Designing a minibinder against bacterioferritin

The target is bacterioferritin: MKAKEGVLDILNNVLVSELTAVHQYLLHAALCKHWGYNRLHEHFSHLAQEEVSHSSGLIDHILYLGGAPEIDHLDEVAAGKKVSDLLEADLAFERDDADVLRDGIAHCTKVGDFTTRHRLEEMIVDTEEHIDWFETQLCTIKQVGLERYLAEQIHSEKP

The starting binder is: SKRAEGIRQIIRRMKKIIRAEMGDGEGDDYQAVLEAHDEDSDDDDELLAMFAALLAVLQRMLSR

Computed backbone of the complex, before any changes:
């Protein structure tokens, strides 16, 4: 299959973002585990799993379109000193990713690439769910305070 | 090439992540994958195949 104008560049830009997310969420999962917040550790690990799935799907789709996946660089991985720093950085990252996806969806519509658009639409649904979750965590911290929020993060969710 | 070196660097980062996710006594399949990959290649297609294999390993580890 041959890609339409600009589609491979969009896919590779999204791929860089998704691979960056894998590294960032695994770092944040490790930090939360080190700090003893096992519930947050589990959630960040789940987010990383979703980003790995997105990355694998993007690589396969780039190859399907006859392109070369560009895996030679990542964006800067955010670090932080406390949970609220991580949540704020991750929310900003997800909001930026959503903008890239929206621009990609608009371009795919313009050039008539509907299979790529469909994939990007599935990804933006997940990205919006992530944004909602991060916004909810930060809102909860604002309402109950950081210490009370963190106390609820020590124990894992039951299977 | 500069592109190949960039890919090699990403592969090294992925290997580091996979090693950090390994638990005691569970490493046989994962260790073999890590040791089988020669990131010193200058062939971008070989490096991509190595990265895809490592990404599949990571996906399996996170799904446990």
């Amino acid at each position: 299959m041959k890609a339409k104008e600009g589609v491979l560049d969009i896919l590779n830009n999204v791929l860089v973002s998704e691979l960056t997310a894998v590294h960032q969420y695994l770092l944040h999962a490790a930090l939360c585990k080190h700090w003893g917040y096992n519930r947050l550790h589990e959630h960040f690990s789940h987010l990383a799993q979703e980003e790995v799935s997105h990355s694998s799907g993007l690589i396969d789709h780039i190859l399907y379109l006859g392109g070369a996946p560009e895996i030679d660089h990542l964006d800067e991985v955010a670090a932080g000193k406390k949970v609220s720093d991580l949540l704020e950085a991750d929310l900003a990252f997800e909001r930026d990713d959503a903008d890239v996806l929206r621009d990609g969806i608009a371009h795919c519509t313009k050039v008539g690439d509907f299979t790529t658009r469909h994939r990007l639409e599935e990804m933006i649904v997940d990205t919006e769910e992530h944004i909602d979750w991060f916004e909810t965590q930060l809102c909860t911290i604002k309402q109950v305070g950081l210490e009370r929020y963190l106390a609820e993060q020590i124990h894992s969710e039951k299977p | 090439s500069k592109r190949a070196e960039g890919i090699r660097q990403i592969i090294r980062r992925m290997k580091k992540i996979i090693r950090a996710e390994m638990g005691d006594g569970e490493g046989d399949d994962y260790q073999a994958v890590l040791e089988a990959h020669d990131e010193d290649s200058d062939d971008d297609d070989e490096l991509l195949a190595m990265f895809a294999a490592l990404l599949a390993v990571l996906q399996r580890m996170l799904s446990r």

All the structures and binding outcomes here come from prediction, and none has been measured.

Trial 1. Q: The binder's Glu21, in helix 1, only grazes the target's Leu26. What does Glu21Lys do? A: Predicted affinity falls, and the model cannot place the binder with confidence. So faint a contact does not explain the loss. The starting binder remains the working design.

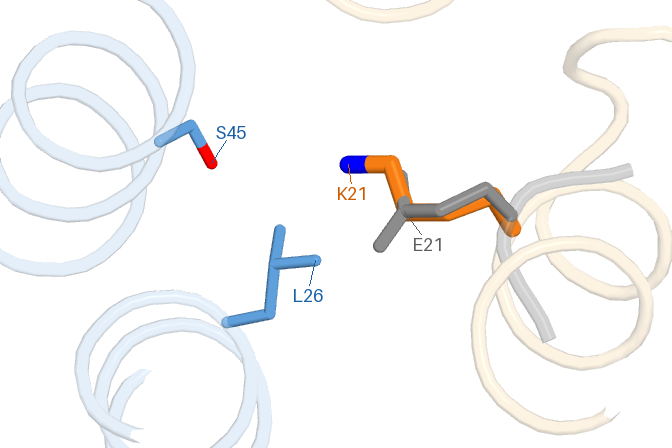
Glu21Lys near the target's Leu26 and Ser45, with the old side chain gray, the new one orange and target residues blue. The close-ups each come from a single predicted structure, whose polar contacts are dashed; the text goes by what most predictions agree on, which may be fewer bonds.

Trial 2. Q: The binder's Ile17 rests against the target's His23 and Leu26. How does Ile17Tyr compare? A: Predicted affinity is about the same, so Ile17 stays. Tyrosine keeps both contacts, and the binder's Arg3 gains a hydrogen bond to the backbone of the target's Pro69. The site seems to accept a ring without rewarding it.

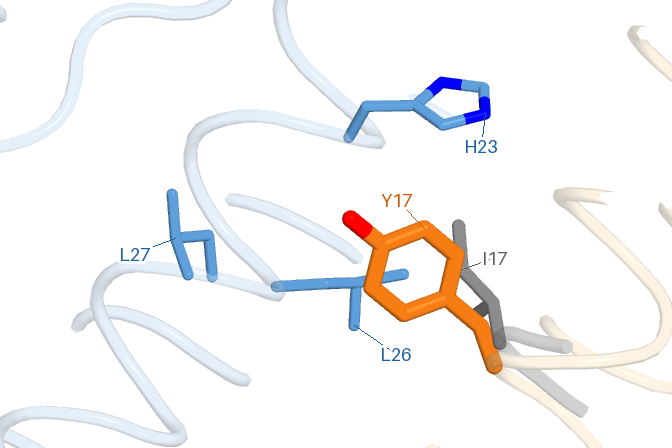
Ile17Tyr with the target's His23, Leu26 and Leu27.

Trial 3. Q: The binder's Arg13 lies against the target's His23. What follows from Arg13Gln? A: The mutation is expected to reduce affinity and is dropped. No reliable pose emerges. Glutamine is shorter and neutral, so arginine's reach or charge may matter.

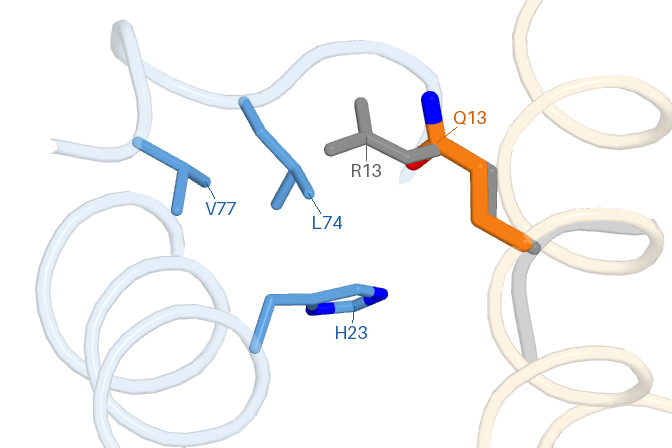
Arg13Gln with the target's His23, Leu74 and Val77.

Trial 4. Q: In helix 3, the binder's Leu55 meets the target's Val52, Ser55 and Ser56. What about Leu55Ala? A: It is inferior by the score, and Leu55 stays. The binder's placement becomes uncertain, perhaps because a lone methyl group leaves a gap against the target's helix.

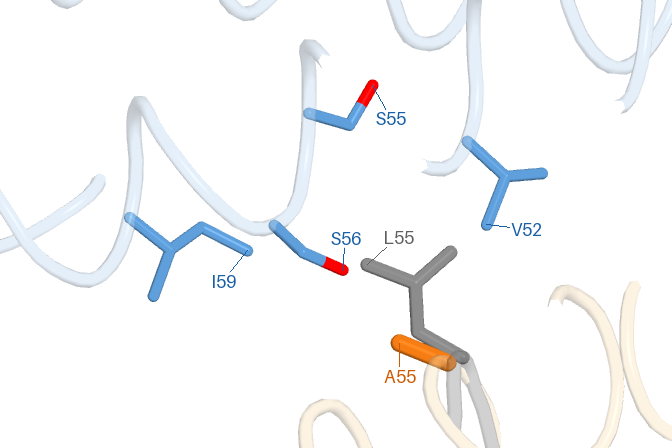
Leu55Ala, laid onto the earlier pose, with the target's Val52, Ser55, Ser56 and Ile59.

Trial 5. Q: The binder's Ala20 has no steady contact with the target. What does Ala20Leu bring? A: Predicted affinity rises, and this becomes the working design. Leu20 reaches the target's Ala30, probably extending the hydrophobic interface. The binder's Arg3 also hydrogen-bonds to the target's Pro69 backbone, while Arg13 shifts from the target's His23 toward Leu74.

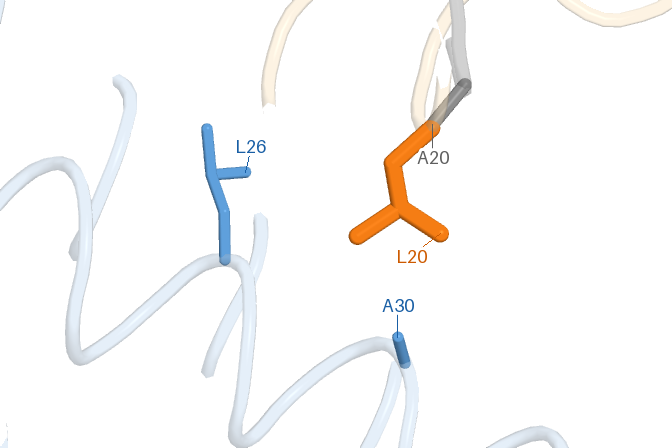
Ala20Leu with the target's Leu26 and Ala30.

Trial 6. Q: The binder's Glu21 now leans on the target's Leu26. How does Glu21Ser fare? A: It is expected to enhance affinity and is carried forward. Serine scarcely reaches Leu26, and the binder's Gln59 gains a hydrogen bond to the target's Ser53. Since lysine also trailed glutamate, a small neutral residue may suit this nonpolar neighbor better than a long charged one.

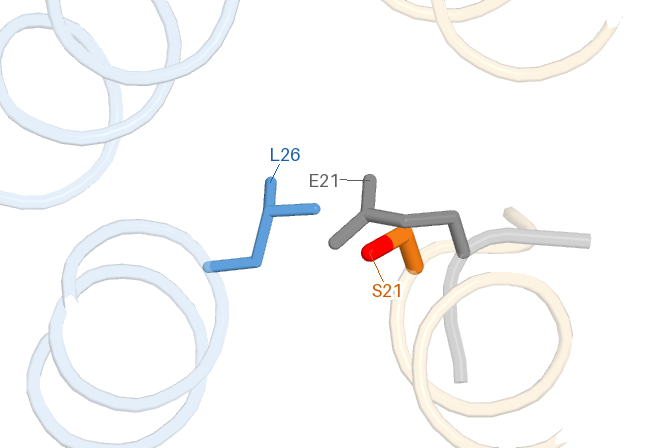
Glu21Ser beside the target's Leu26.

Trial 7. Q: With the binder's Leu55 still against the target's Val52, Ser55 and Ser56, what does Leu55Tyr do? A: Predicted affinity falls sharply, so the mutation is discarded. The model finds no convincing pose. A rigid ring tipped with a hydroxyl is probably too bulky for this space.

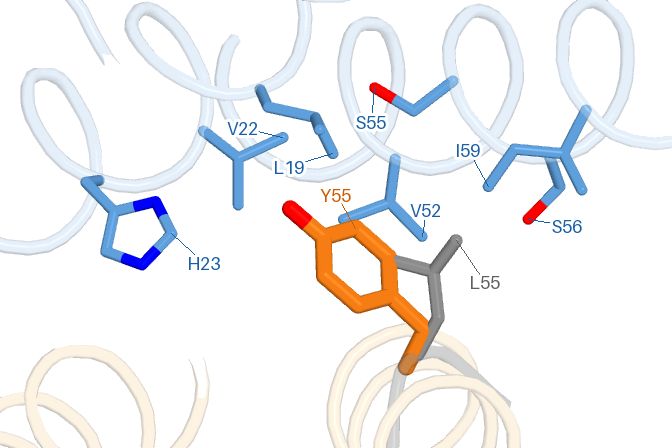
Leu55Tyr among the target's Leu19, Val52, Ser55, Ser56 and Ile59.

Trial 8. Q: How does Leu55Gln fare against those same three target residues? A: It is far inferior by the score and is not kept. The binding mode is again unresolved. Glutamine is close to leucine in size, which suggests that nonpolar character matters too: a buried amide loses its hydrogen bonds to water.

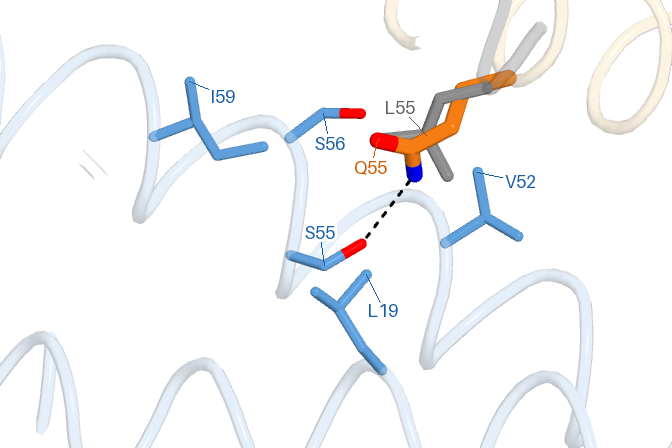
Leu55Gln among the target's Val52, Ser55, Ser56 and Ile59.

Trial 9. Q: The binder's Ile7 touches the target's Ile71 and Asp72, and its Leu48 touches Pro69 in the same target loop. What comes of Ile7Leu with Leu48Phe? A: The pair is expected to reduce affinity, and both are dropped. Phe48 adds the target's Ile59 and Ile71, and the binder's Met14 meets the target's His23. But Leu7 loses Asp72, and Gln59 loses its bond to the target's Ser53. These losses may outweigh the gains, though neither mutation can be blamed individually.

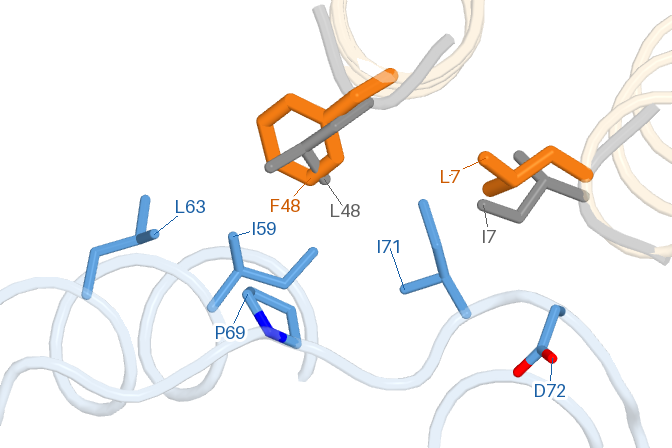
Ile7Leu and Leu48Phe with the target's Ile59, Pro69, Ile71 and Asp72.

Trial 10. Q: The binder's Ile17 contacts the target's His23 and Leu26, while its Gln59 lies on the target's Val52 and hydrogen-bonds to Ser53. What do Ile17Val and Gln59Arg do together? A: Predicted affinity falls, leaving the working design unchanged. Both new residues keep the same partners, so the contacts do not explain the result.

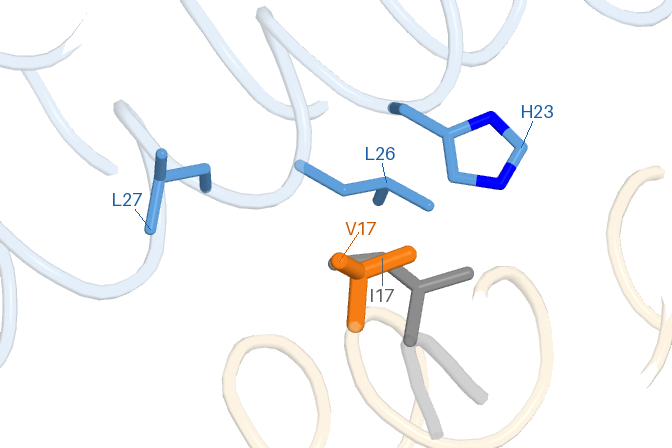
Ile17Val with the target's His23, Leu26 and Leu27.

Trial 11. Q: The binder's Arg13 now just brushes the target's His23, Leu74 and Val77, while its Phe51 nestles among the target's Leu19, Ile59 and Ile71. What about Arg13Ile with Phe51Tyr? A: Predicted affinity falls steeply, and neither is kept. No trustworthy pose remains. A hydroxyl may fit poorly in that greasy pocket, but losing Arg13 was already costly alone, so either mutation could be responsible.

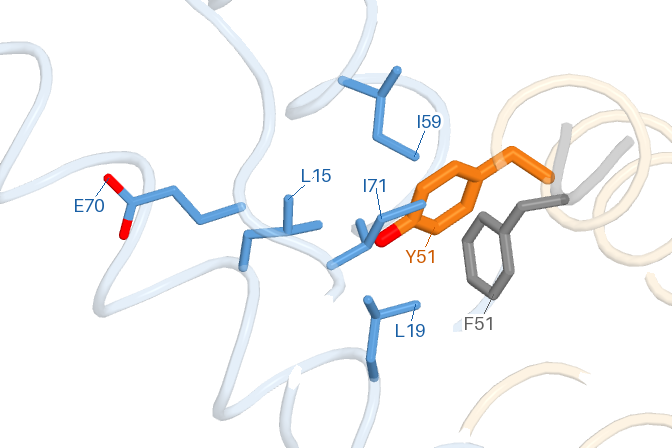
Phe51Tyr, laid onto the earlier pose, with the target's Leu19, Ile59 and Ile71.

Trial 12. Q: Near the end of helix 3, the binder's Leu62 sits against the target's Leu26, Ala48 and Gln49. What does Leu62Lys do? A: It is expected to reduce affinity greatly and is set aside. The model cannot settle on a pose, plausibly because this largely nonpolar patch offers little to offset a buried charge.

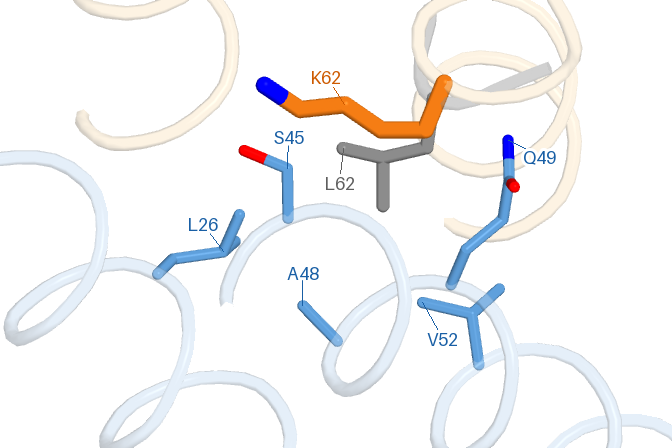
Leu62Lys with the target's Leu26, Ala48 and Gln49.

Trial 13. Q: The binder's Ile17 and Leu62 share the target's Leu26, with Ile17 also meeting His23, and Leu62 also meeting Ala48 and Gln49. How do Ile17Met and Leu62Glu fare together? A: The pair is far inferior by the score and is discarded. The binder's position is uncertain. Together with the lysine result, this suggests that position 62 dislikes either charge, although Met17 may contribute.

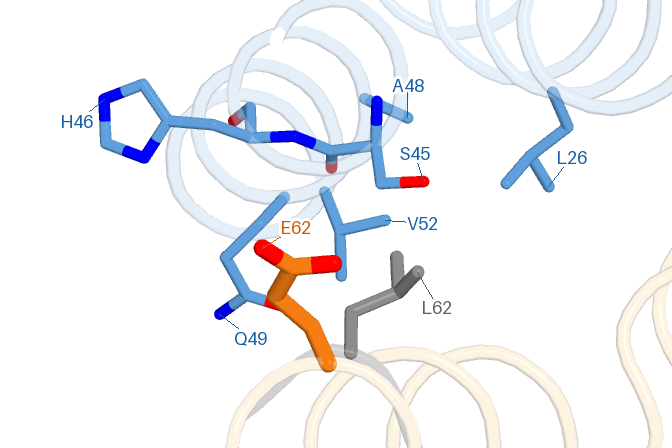
Leu62Glu with the target's Leu26, Ala48 and Gln49.

Trial 14. Q: Given the binder's light contact with the target's His23, Leu74 and Val77 through Arg13, what follows from Arg13Glu? A: Predicted affinity falls a long way, so Arg13 stays. Glu13 contacts the target's Leu74, and Leu20 gains the target's Leu26. However, the binder's Arg3 and Ile7 lose their hold on the target's Pro69, Ile71 and Asp72. That loop is acidic, so a positive charge nearby may help, which would fit all the replacements of Arg13.

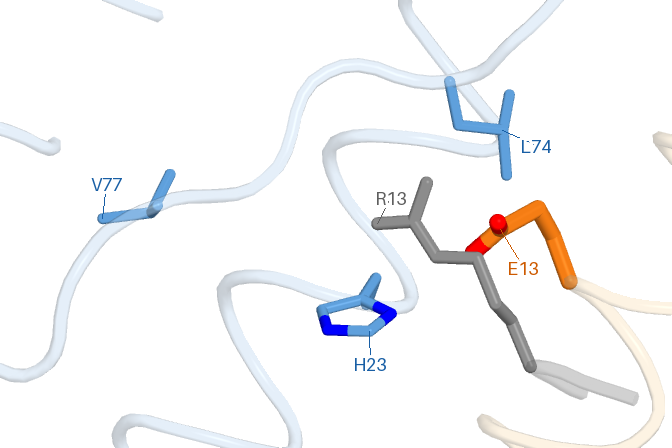
Arg13Glu with the target's His23, Leu74 and Val77.

Trial 15. Q: What happens when Leu55Arg replaces the binder's leucine facing the target's Val52, Ser55 and Ser56? A: A large fall in affinity is predicted, and the working design stands. No dependable pose is found. Smaller, bulkier, polar and charged replacements have all scored lower, suggesting a need for a medium-sized hydrophobic side chain.

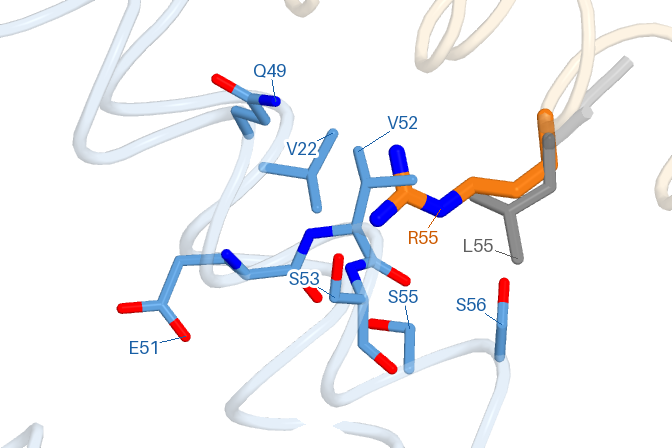
Leu55Arg, laid onto the earlier pose, with the target's Val52, Ser55 and Ser56.

Trial 16. Q: The binder's Ala52, in helix 3, makes no lasting contact with the target. What does Ala52Met do? A: It is superior by the score and joins the working design. Met52 reaches the target's Ile59, and the binder's Leu48 picks up the target's Leu63. The flexible, nonpolar side chain probably covers hydrophobic surface that alanine left exposed.

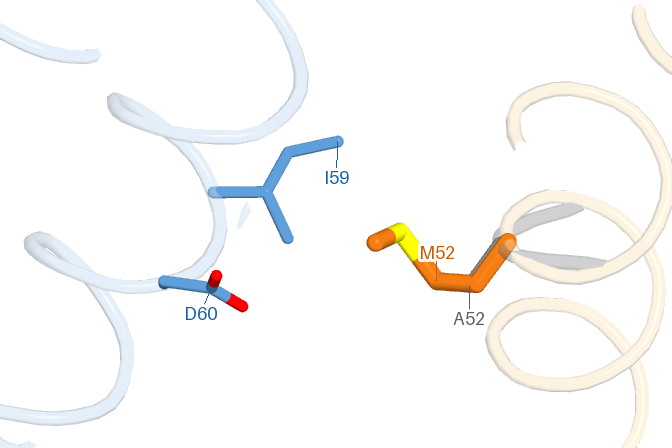
Ala52Met with the target's Ile59 and Asp60.

Trial 17. Q: The binder's Ile10 lies along the target's Asp72, His73 and Leu74, and its Met14 touches the target's His23. What comes of Ile10Asn with Met14Phe? A: Predicted affinity rises, and both are kept. Asn10 hydrogen-bonds to the backbone of the target's Ile71 and still touches Leu74, while Phe14 settles against the target's Leu19, Val22 and Leu74. The binder's Arg3 and Leu48 lose their packing against the target's Asp72 and Pro69, respectively. An amide plausibly suits exposed backbone, and a ring the hydrophobic patch, but their effects cannot be separated.

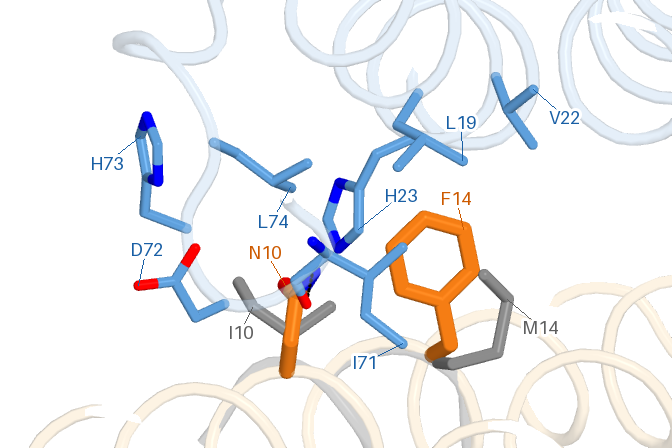
Ile10Asn and Met14Phe with the target's Leu19, Val22, Ile71 and Leu74.

The best design carries Ile10Asn, Met14Phe, Ala20Leu, Glu21Ser and Ala52Met. Its interface is confidently modelled, and its predicted affinity is far above that of the starting binder.

Its sequence is: SKRAEGIRQNIRRFKKIIRLSMGDGEGDDYQAVLEAHDEDSDDDDELLAMFMALLAVLQRMLSR

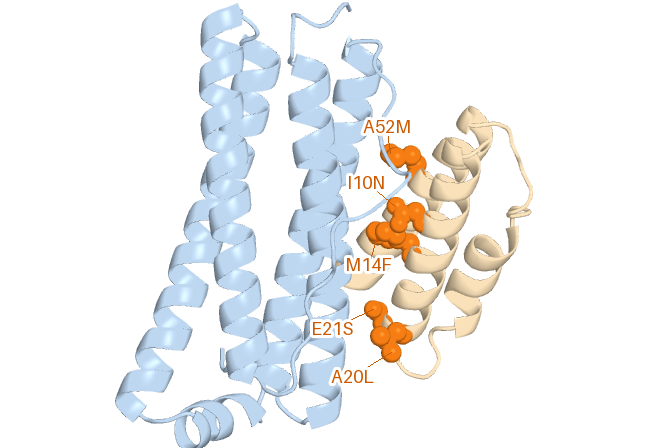
The final complex, with the target pale blue, the binder pale orange and the mutated side chains as orange spheres.

The predictions favor a hydrophobic face built from the binder's helices 1 and 3. Phe14, Ile17 and Leu20 cover the target's stretch from Leu19 to Ala30. Leu48, Phe51 and Met52 gather around the target's Ile59, Leu63 and Ile71, while Leu58 and Leu62 share the target's Leu26. Positions 20 and 52 score better with a longer nonpolar side chain than with alanine. Position 55 favors leucine over every alternative tried, although it shows no steady target contact in the final model.

Around this face, the predictions favor hydrogen bonds from the binder's Arg3 and Asn10 to the target's loop backbone, beside the packing of Ile7, and from Gln59 and Ser63 to the target's Ser53 and Gln49. They also favor arginine at binder position 13 and a small neutral residue at 21. They argue against a charge at 62, a long charged side chain at 21, an acid at 13, and anything tiny, bulky or polar at 55.